# Shaping a minibinder against a DUF3284 domain-containing protein

The target is a DUF3284 domain-containing protein from Erysipelotrichaceae: MIINRKLNVSDEELFDYIVKLFRQEIKKQGFGDVRIQDFYKGLVLKKSIQNQEENRSYSFTIAEYDRPKRIKIIYTTSKGTRFVDYRIRHKKDFVCDVEYEEDIVAKNLRMRLKAMNNDAKTRKNMAKSIKAIEQDIISKRQQDHPMETNLFSE

The starting binder has 76 residues: MSKKELTAELKAAAHALGLNDEEFNDVMVGLRAAVAKDGDITTPESYRETFQAIAKEYASGDPKDADIYEEFKKFQ

This is the structural model for those sequences.
Amino acid sequence: MIINRKLNVSDEELFDYIVKLFRQEIKKQGFGDVRIQDFYKGLVLKKSIQNQEENRSYSFTIAEYDRPKRIKIIYTTSKGTRFVDYRIRHKKDFVCDVEYEEDIVAKNLRMRLKAMNNDAKTRKNMAKSIKAIEQDIISKRQQDHPMETNLFSE
Amino acid sequence: MSKKELTAELKAAAHALGLNDEEFNDVMVGLRAAVAKDGDITTPESYRETFQAIAKEYASGDPKDADIYEEFKKFQ
Repeated sequence: MIINRKLNVSDEELFDYIVKLFRQEIKKQGFGDVRIQDFYKGLVLKKSIQNQEENRSYSFTIAEYDRPKRIKIIYTTSKGTRFVDYRIRHKKDFVCDVEYEEDIVAKNLRMRLKAMNNDAKTRKNMAKSIKAIEQDIISKRQQDHPMETNLFSE
Repeated sequence: MSKKELTAELKAAAHALGLNDEEFNDVMVGLRAAVAKDGDITTPESYRETFQAIAKEYASGDPKDADIYEEFKKFQ
């Protein structure tokens, strides 16, 4: 699944926001707390879940890392692999193009067909997420700059 | 044979394999993809044969794999 959008944020703002989101999710999923200086191409984080019902290994890999142009991650389990790939291009000050790609490479048919059956919903949800990221970046930029003049329309 | 009659027949075949309606819908996505790729799938008999092959492979899998799929979707 591929989404292309033009955003009213800089390539650097978008990239740094995406890295922040990945760091938050890495911590939430129990891979540990990874500092931004520890992000690099080839980083592999592993965890194991072992209980009465399951014994599984998971890995998170940074496959590509070229700030502010590209970040690609690979999330691997015994059942399959999911990749997420952001390609960001500078357009002008505070404007960039983003290409978001995700795919699931699964060995079993149930996972493959479930992914295909949900493709439209996945596109819609991701498009909303990209828009929310843009809006949050713009909002926080305004917090860092004092109001210069009164707003008026007449 | 109408498209509606064929769909009902395929659903009954899925239920005979122990698949529920949601799982039937997943198999139907596979059938539609196969038909789009293979121009030789044009008759009710070829639809049934293709569906049965996909449904049997689907049914041989672990039902819990659908839950694992939702776990994959947590990363963006």

The site combines a target helix bearing Arg110 and Lys114 with neighboring strands and loops that carry Arg56, Lys79 and Ile104. The binder meets it with helices 2, 3 and 4, a central loop between helices 3 and 4, and its C-terminal tail.

All structures and binding outcomes here are computed by a model, not measured. Each round modifies the best design so far, called the baseline.

## The binder's helices and central loop

Round 1 changes Ala33 to Glu, Ala66 to Thr and Tyr69 to Arg, and computed binding goes up. Glu33 gains a salt bridge with target Arg112, while Thr66 makes little contact. Arg69 still packs on target Ile104 and Ala115, as the tyrosine did, but adds a salt bridge with Asp119 and a hydrogen bond to the Ala115 backbone. The new charge pairs plausibly explain the gain, though neither is tested alone. This becomes the baseline.

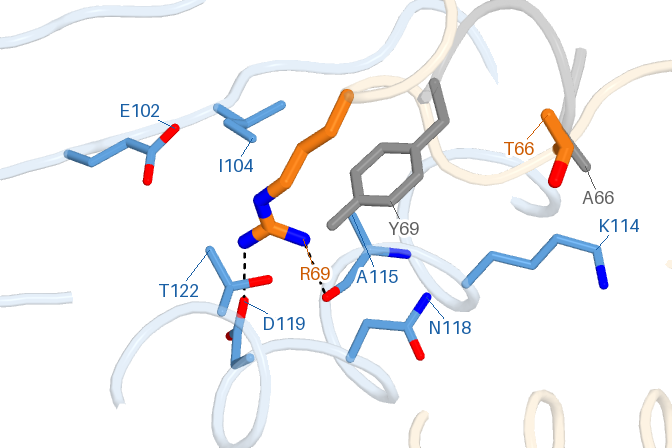
Tyr69 to Arg and Ala66 to Thr near target Ile104, Ala115 and Asp119, with old side chains gray, new ones orange and target residues blue. Dashes in these pictures mark polar contacts in a single prediction; the text follows the consensus of the predictions, so the two can differ.

Round 2 changes Glu23 to Gly, Ile68 to Phe, Arg69 to Trp and Glu71 to Lys. The calculation strongly disfavors the variant and finds no reliable pose. In the baseline, binder residues 23, 69 and 71 pair with target Arg110, Asp119 and Arg56, respectively, and Ile68 nestles against target Ile104 and Met111. Lost charge pairing or crowding could be responsible.

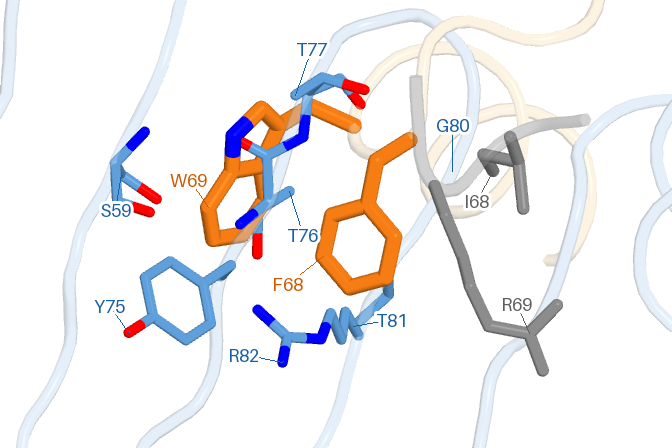
Arg69 to Trp and Ile68 to Phe, overlaid on the baseline pose near target Tyr75, Thr77 and Arg82.

In round 3, Val27 to Leu, Tyr58 to Asp, Asp67 to Glu and Glu71 to Pro leave the design far less likely to bind, by the model. No dependable pose emerges. The binder gives up the Tyr58 ring that lay on target Arg110 and Leu113, and proline both removes the partner of target Arg56 and may distort helix 4.

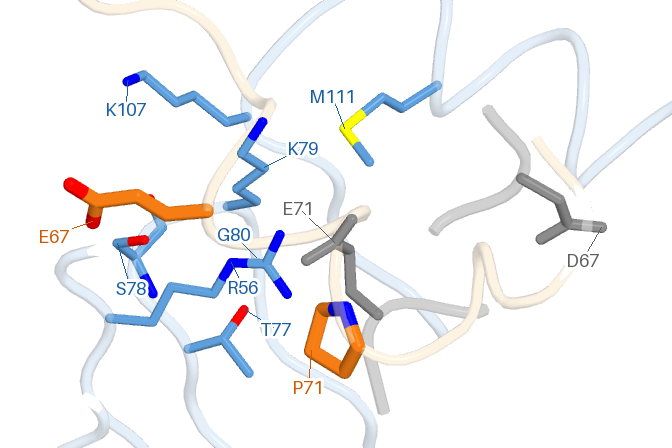
Asp67 to Glu and Glu71 to Pro, overlaid on the baseline pose near target Arg56, Lys79 and Met111.

Round 4 combines Asp26 to Leu, Glu33 to Ala, Gly61 to Val and Arg69 to Tyr, and computed binding drops sharply. Leu26 and Tyr69 still pack against the target, and Val61 adds contact with target Asn108 and Arg110. However, the salt bridges to target Lys114, Arg112 and Asp119 disappear, suggesting that packing does not replace charge pairing here.

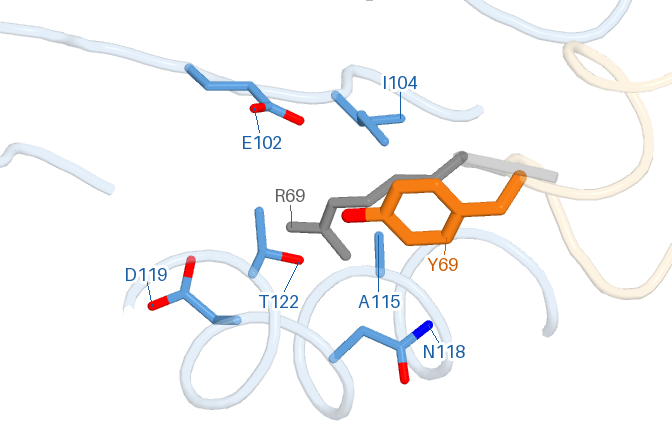
Arg69 to Tyr beside target Ile104, Ala115 and Asp119.

Round 5 changes Glu23 to Asp, and the prediction holds level. The shorter acid keeps the salt bridge with target Arg110 and also reaches Lys114, without evident benefit. The round 1 design remains the baseline.

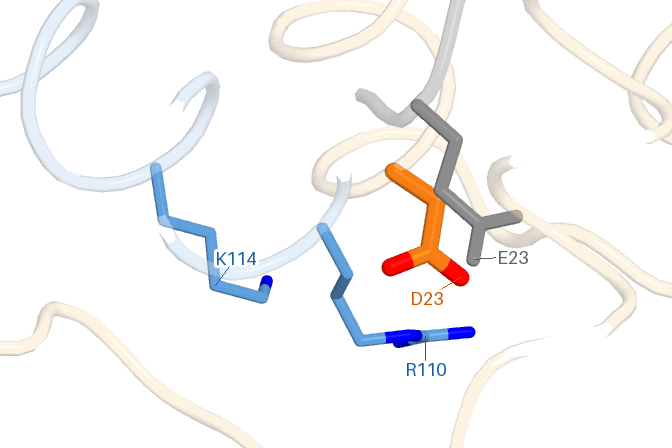
Glu23 to Asp beside target Arg110 and Lys114.

## The C-terminal tail

Lys74 to Arg, in round 6, leaves computed binding essentially unchanged. Either side chain places a positive charge near target Arg56, so any repulsion presumably persists.

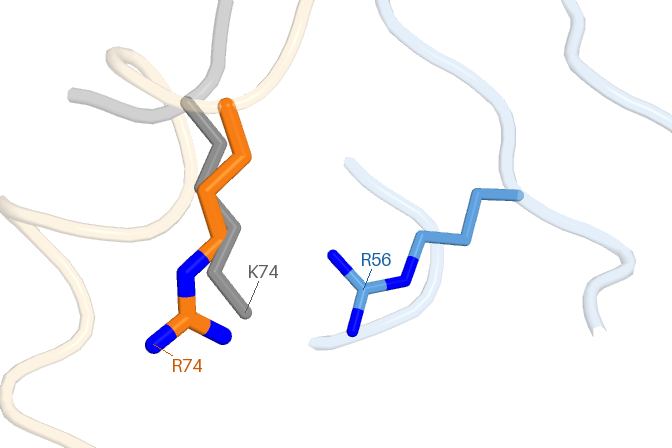
Lys74 to Arg beside target Arg56.

Round 7 changes Phe75 to Tyr and comes out about even in the prediction. Both rings pack on target Ile49, Arg56 and Tyr58. The tyrosine variant adds hydrogen bonds with target Lys47 and the Ser57 backbone, but these bring no clear gain.

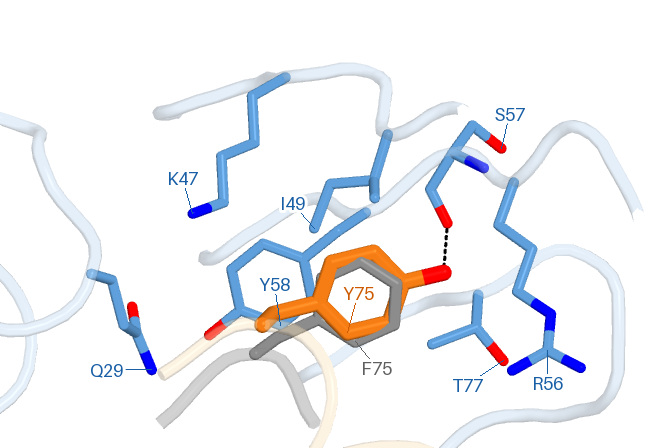
Phe75 to Tyr among target Lys47, Ile49, Ser57 and Tyr58.

In round 8, Gln76 to Met is neither favored nor disfavored by the calculation. It trades a hydrogen bond with target Glu25 for packing on Lys28, apparently an even exchange. None of these three tail changes is kept.

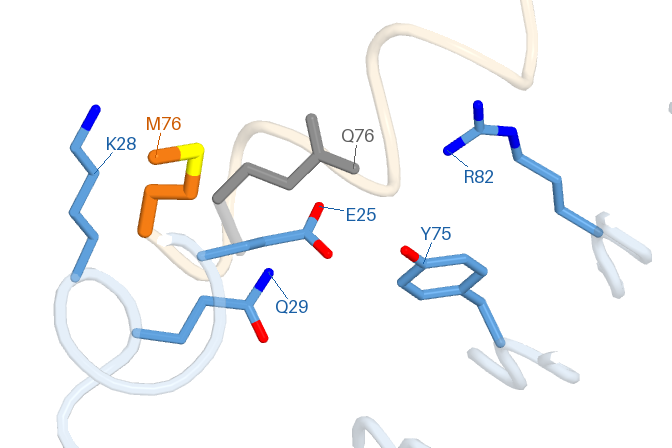
Gln76 to Met near target Glu25 and Lys28.

## The central loop, the tail and their neighbors

Round 9 changes Asp62 to Phe, Asp65 to Arg, Glu71 to Lys and Phe75 to Ser, which is predicted to destabilize the complex severely. The model cannot place the binder with confidence. Binder Asp65 and Glu71 had paired with target Lys79 and Arg56, so reversing their charges probably creates repulsion. The ring that lay on the target strands is also gone.

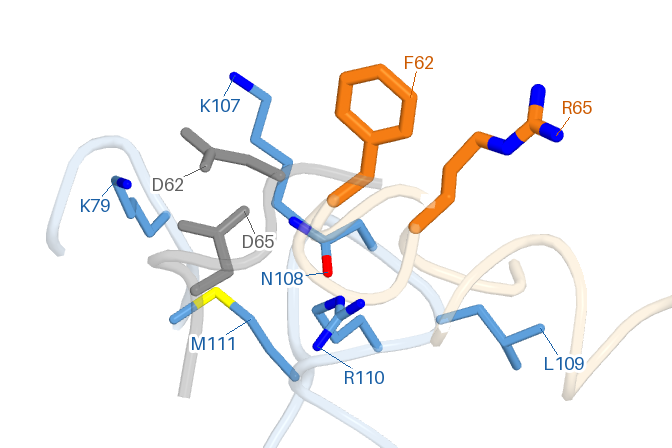
Asp62 to Phe and Asp65 to Arg, overlaid on the baseline pose near target Lys79, Asn108 and Arg110.

Round 10 changes Gly61 to Leu, Thr66 to Gly, Lys74 to Arg and Phe75 to Pro, and comes out ahead in the prediction. Where glycine only grazed target Arg110, Leu61 packs on Asn108, Leu109 and Arg110. Binder Pro63 and Asp65 gain backbone hydrogen bonds to that arginine, while Gly66 remains peripheral.

In the tail, Pro75 gives up most of the phenylalanine's packing, and Arg74 pairs with target Glu54. Binder Glu71 loses its salt bridge with target Arg56. Since Arg74 alone was neutral, the gain likely involves the other changes. All four enter the baseline.

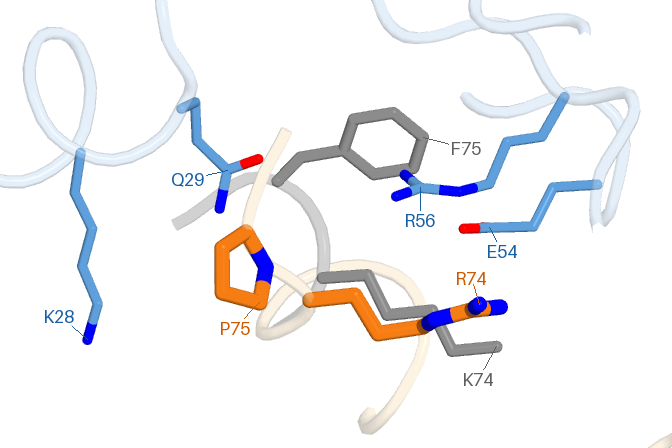
Phe75 to Pro and Lys74 to Arg near target Gln29, Glu54 and Arg56, with the old binder laid onto the new pose.

With Asp26 to Asn, Glu57 to Lys, Asp67 to Met and Glu71 to Asp, round 11 falls far behind in the prediction and has no trustworthy pose. Asn26 lacks the charge that paired with target Lys114, and Met67 cannot replicate the aspartate's hydrogen bond to target Asn118. Stripping negative charge probably suits this basic surface poorly.

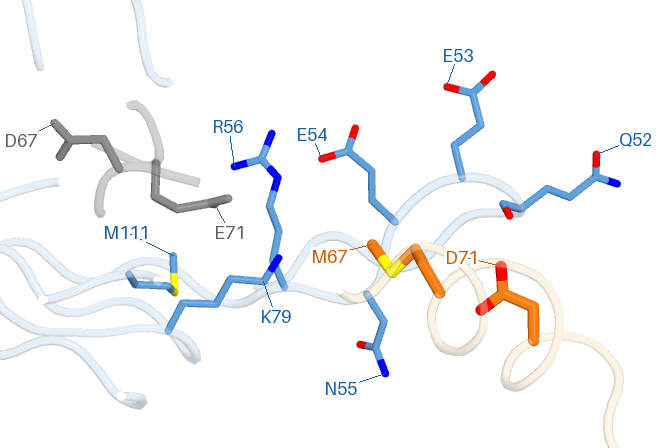
Asp67 to Met and Glu71 to Asp, overlaid on the baseline pose near target Arg56, Lys79 and Met111.

Round 12 changes Gln76 to Met again, and this time it is predicted to stabilize the complex. In this baseline, Gln76 already rests on target Lys47, Ile49 and Tyr58. Methionine extends that packing to Ser48, Arg56 and Ser57, covering much of the patch that binder Phe75 once occupied. Binder Arg69 also gains a salt bridge with target Glu102. The contrast with round 8 suggests that a flexible, nonpolar side chain pays off once the tail presents it to these strands. Met76 is carried forward.

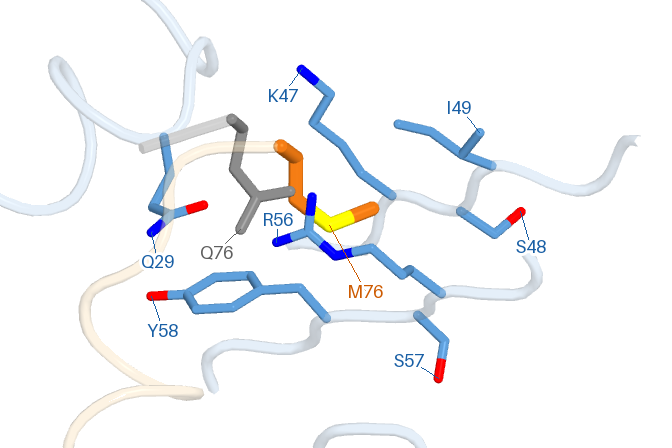
Gln76 to Met against target Lys47, Ile49, Arg56 and Tyr58.

Round 13 changes Tyr58 to Trp, Asp65 to His, Arg74 to Tyr and Met76 to Trp. Computed binding plunges, and the pose becomes uncertain. His65 removes the acid that paired with target Lys79, and the larger rings may not fit where binder Tyr58 and Met76 packed.

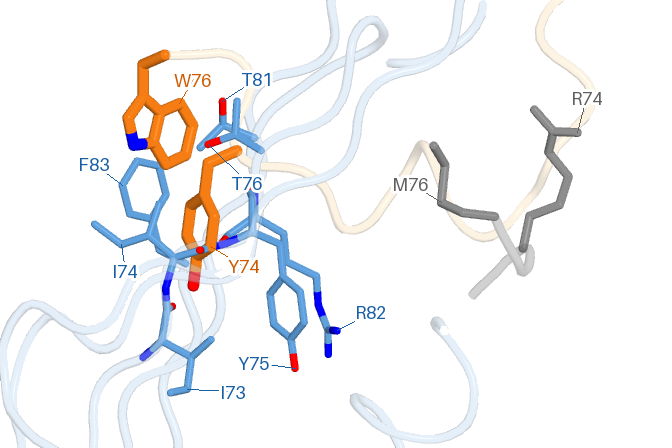
Met76 to Trp and Arg74 to Tyr, overlaid on the baseline pose near target Tyr75, Thr81 and Arg82.

## Along helices 2 and 3 and the adjoining loop

Round 14 changes Lys64 to Glu, with no appreciable shift in computed binding. Neither side chain makes a lasting contact with the target, so extra negative charge here seems to achieve little.

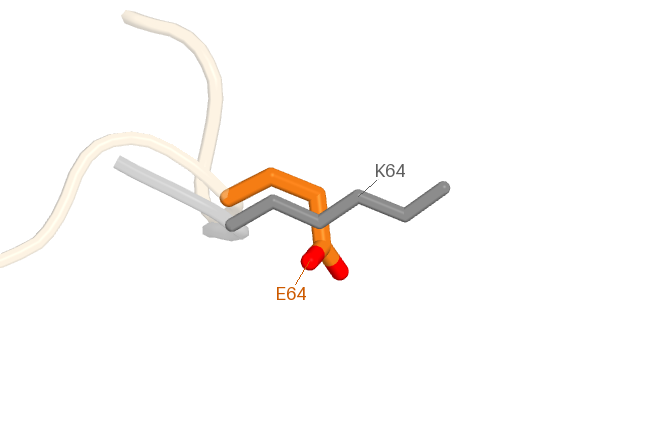
Lys64 to Glu, with no target residue close enough to draw.

Round 15 repeats Glu23 to Asp, and the prediction again stays level. The salt bridge with target Arg110 survives, although binder Asp62 loses a backbone hydrogen bond to it. Either acid appears to serve, and the baseline keeps Glu23.

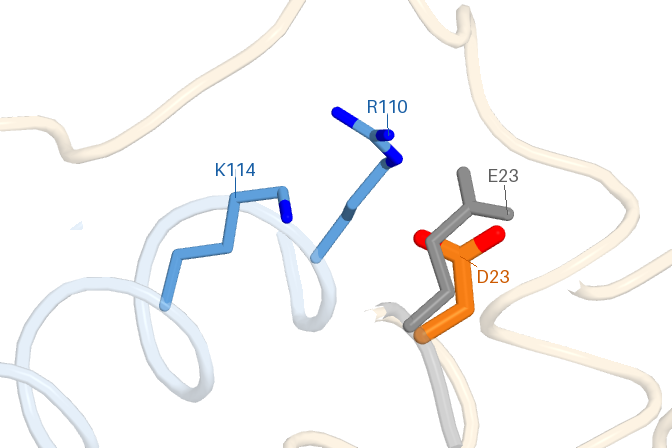
Glu23 to Asp near target Arg110 and Lys114.

In round 16, Asp26 to Gly, Glu57 to Leu and Asp67 to Tyr make the design much less likely to bind, by the model, which settles on no convincing pose. The baseline acids contacted target Lys114, Leu109 and Asn118, among others. As in round 11, the result suggests that these three matter as a group, without singling one out.

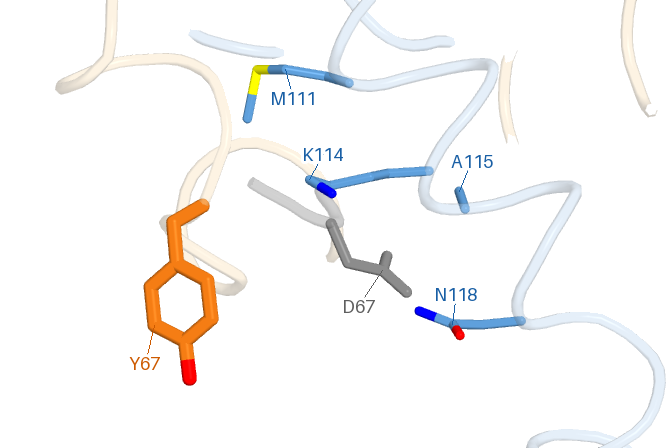
Asp67 to Tyr, overlaid on the baseline pose near target Lys114, Ala115 and Asn118.

Round 17 changes Val27 to Leu, Glu49 to Ala, Arg69 to Tyr and Met76 to Gln, and the calculation heavily disfavors it. Binder positions 27 and 49 have little or no target contact before or after. Tyr69 forfeits the salt bridges with target Glu102 and Asp119, and Gln76 no longer holds the strands. The central loop also loses several backbone hydrogen bonds to target Arg110. Together these losses plausibly account for the drop.

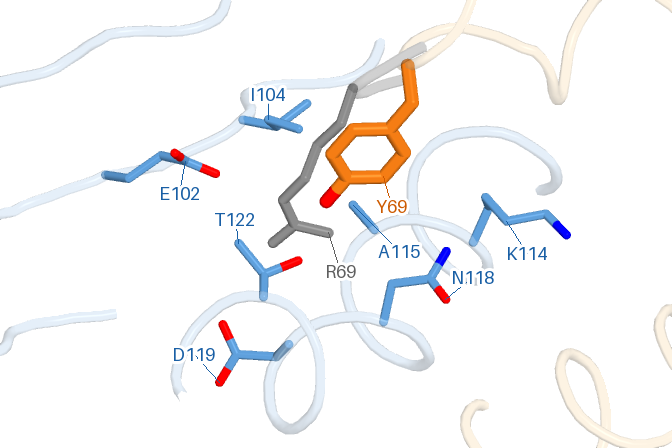
Arg69 to Tyr among target Glu102, Ile104 and Asp119.

Round 18 changes Ala53 to Lys and ties with the baseline in the prediction. This helix 3 position does not engage the target with either side chain, and the change is not kept.

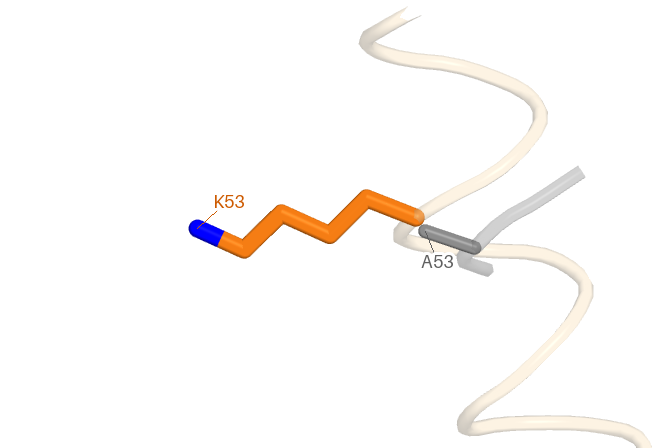
Ala53 to Lys, with no target residue near enough to draw.

## What the target wants from a binder

The best design comes from round 12 and is far ahead of the start in the prediction, with a confidently modelled interface. It carries Glu33, Leu61, Gly66, Arg69, Arg74, Pro75 and Met76.

Its sequence is: MSKKELTAELKAAAHALGLNDEEFNDVMVGLREAVAKDGDITTPESYRETFQAIAKEYASLDPKDGDIREEFKRPM

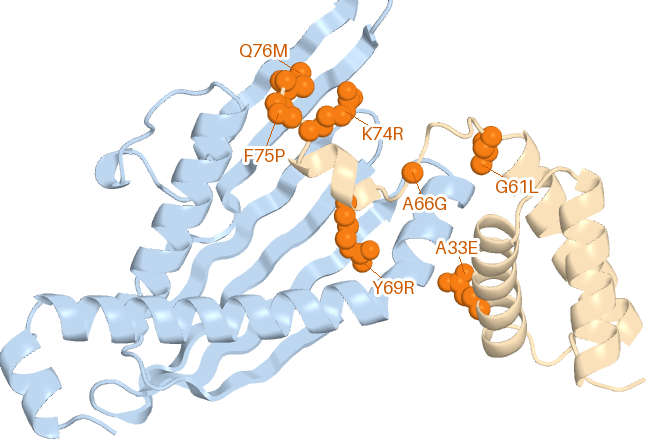
The final complex, with the target pale blue, the binder pale orange and side chains that differ from the start as orange spheres.

The predictions favor acids placed opposite the target's basic residues. Binder Glu23 (or Asp) faces Arg110, Asp26 faces Lys114, Glu33 faces Arg112, Asp65 faces Lys79 and Glu71 faces Arg56, while binder Asp67 hydrogen-bonds to target Asn118. Binder position 69 has the opposite preference, as arginine can lie across target Ile104 and reach Glu102 and Asp119.

The favored design also supplies close packing. Binder Tyr58 and Leu61 cover target Arg110 and its neighbors, Ile68 sits against target Ile104 and Met111, and Phe72 rests on target Tyr75 and Thr77. With Pro75 in the tail, methionine is preferred to glutamine at 76, against target Ile49 and Tyr58.

The predictions argue against removing or reversing the interface acids, replacing Arg69 with an aromatic residue, or adding several bulky rings at once. These warnings come from combined changes, so the share of each is uncertain. The substitutions at binder positions 53 and 64, which lack steady target contacts, make no appreciable predicted difference.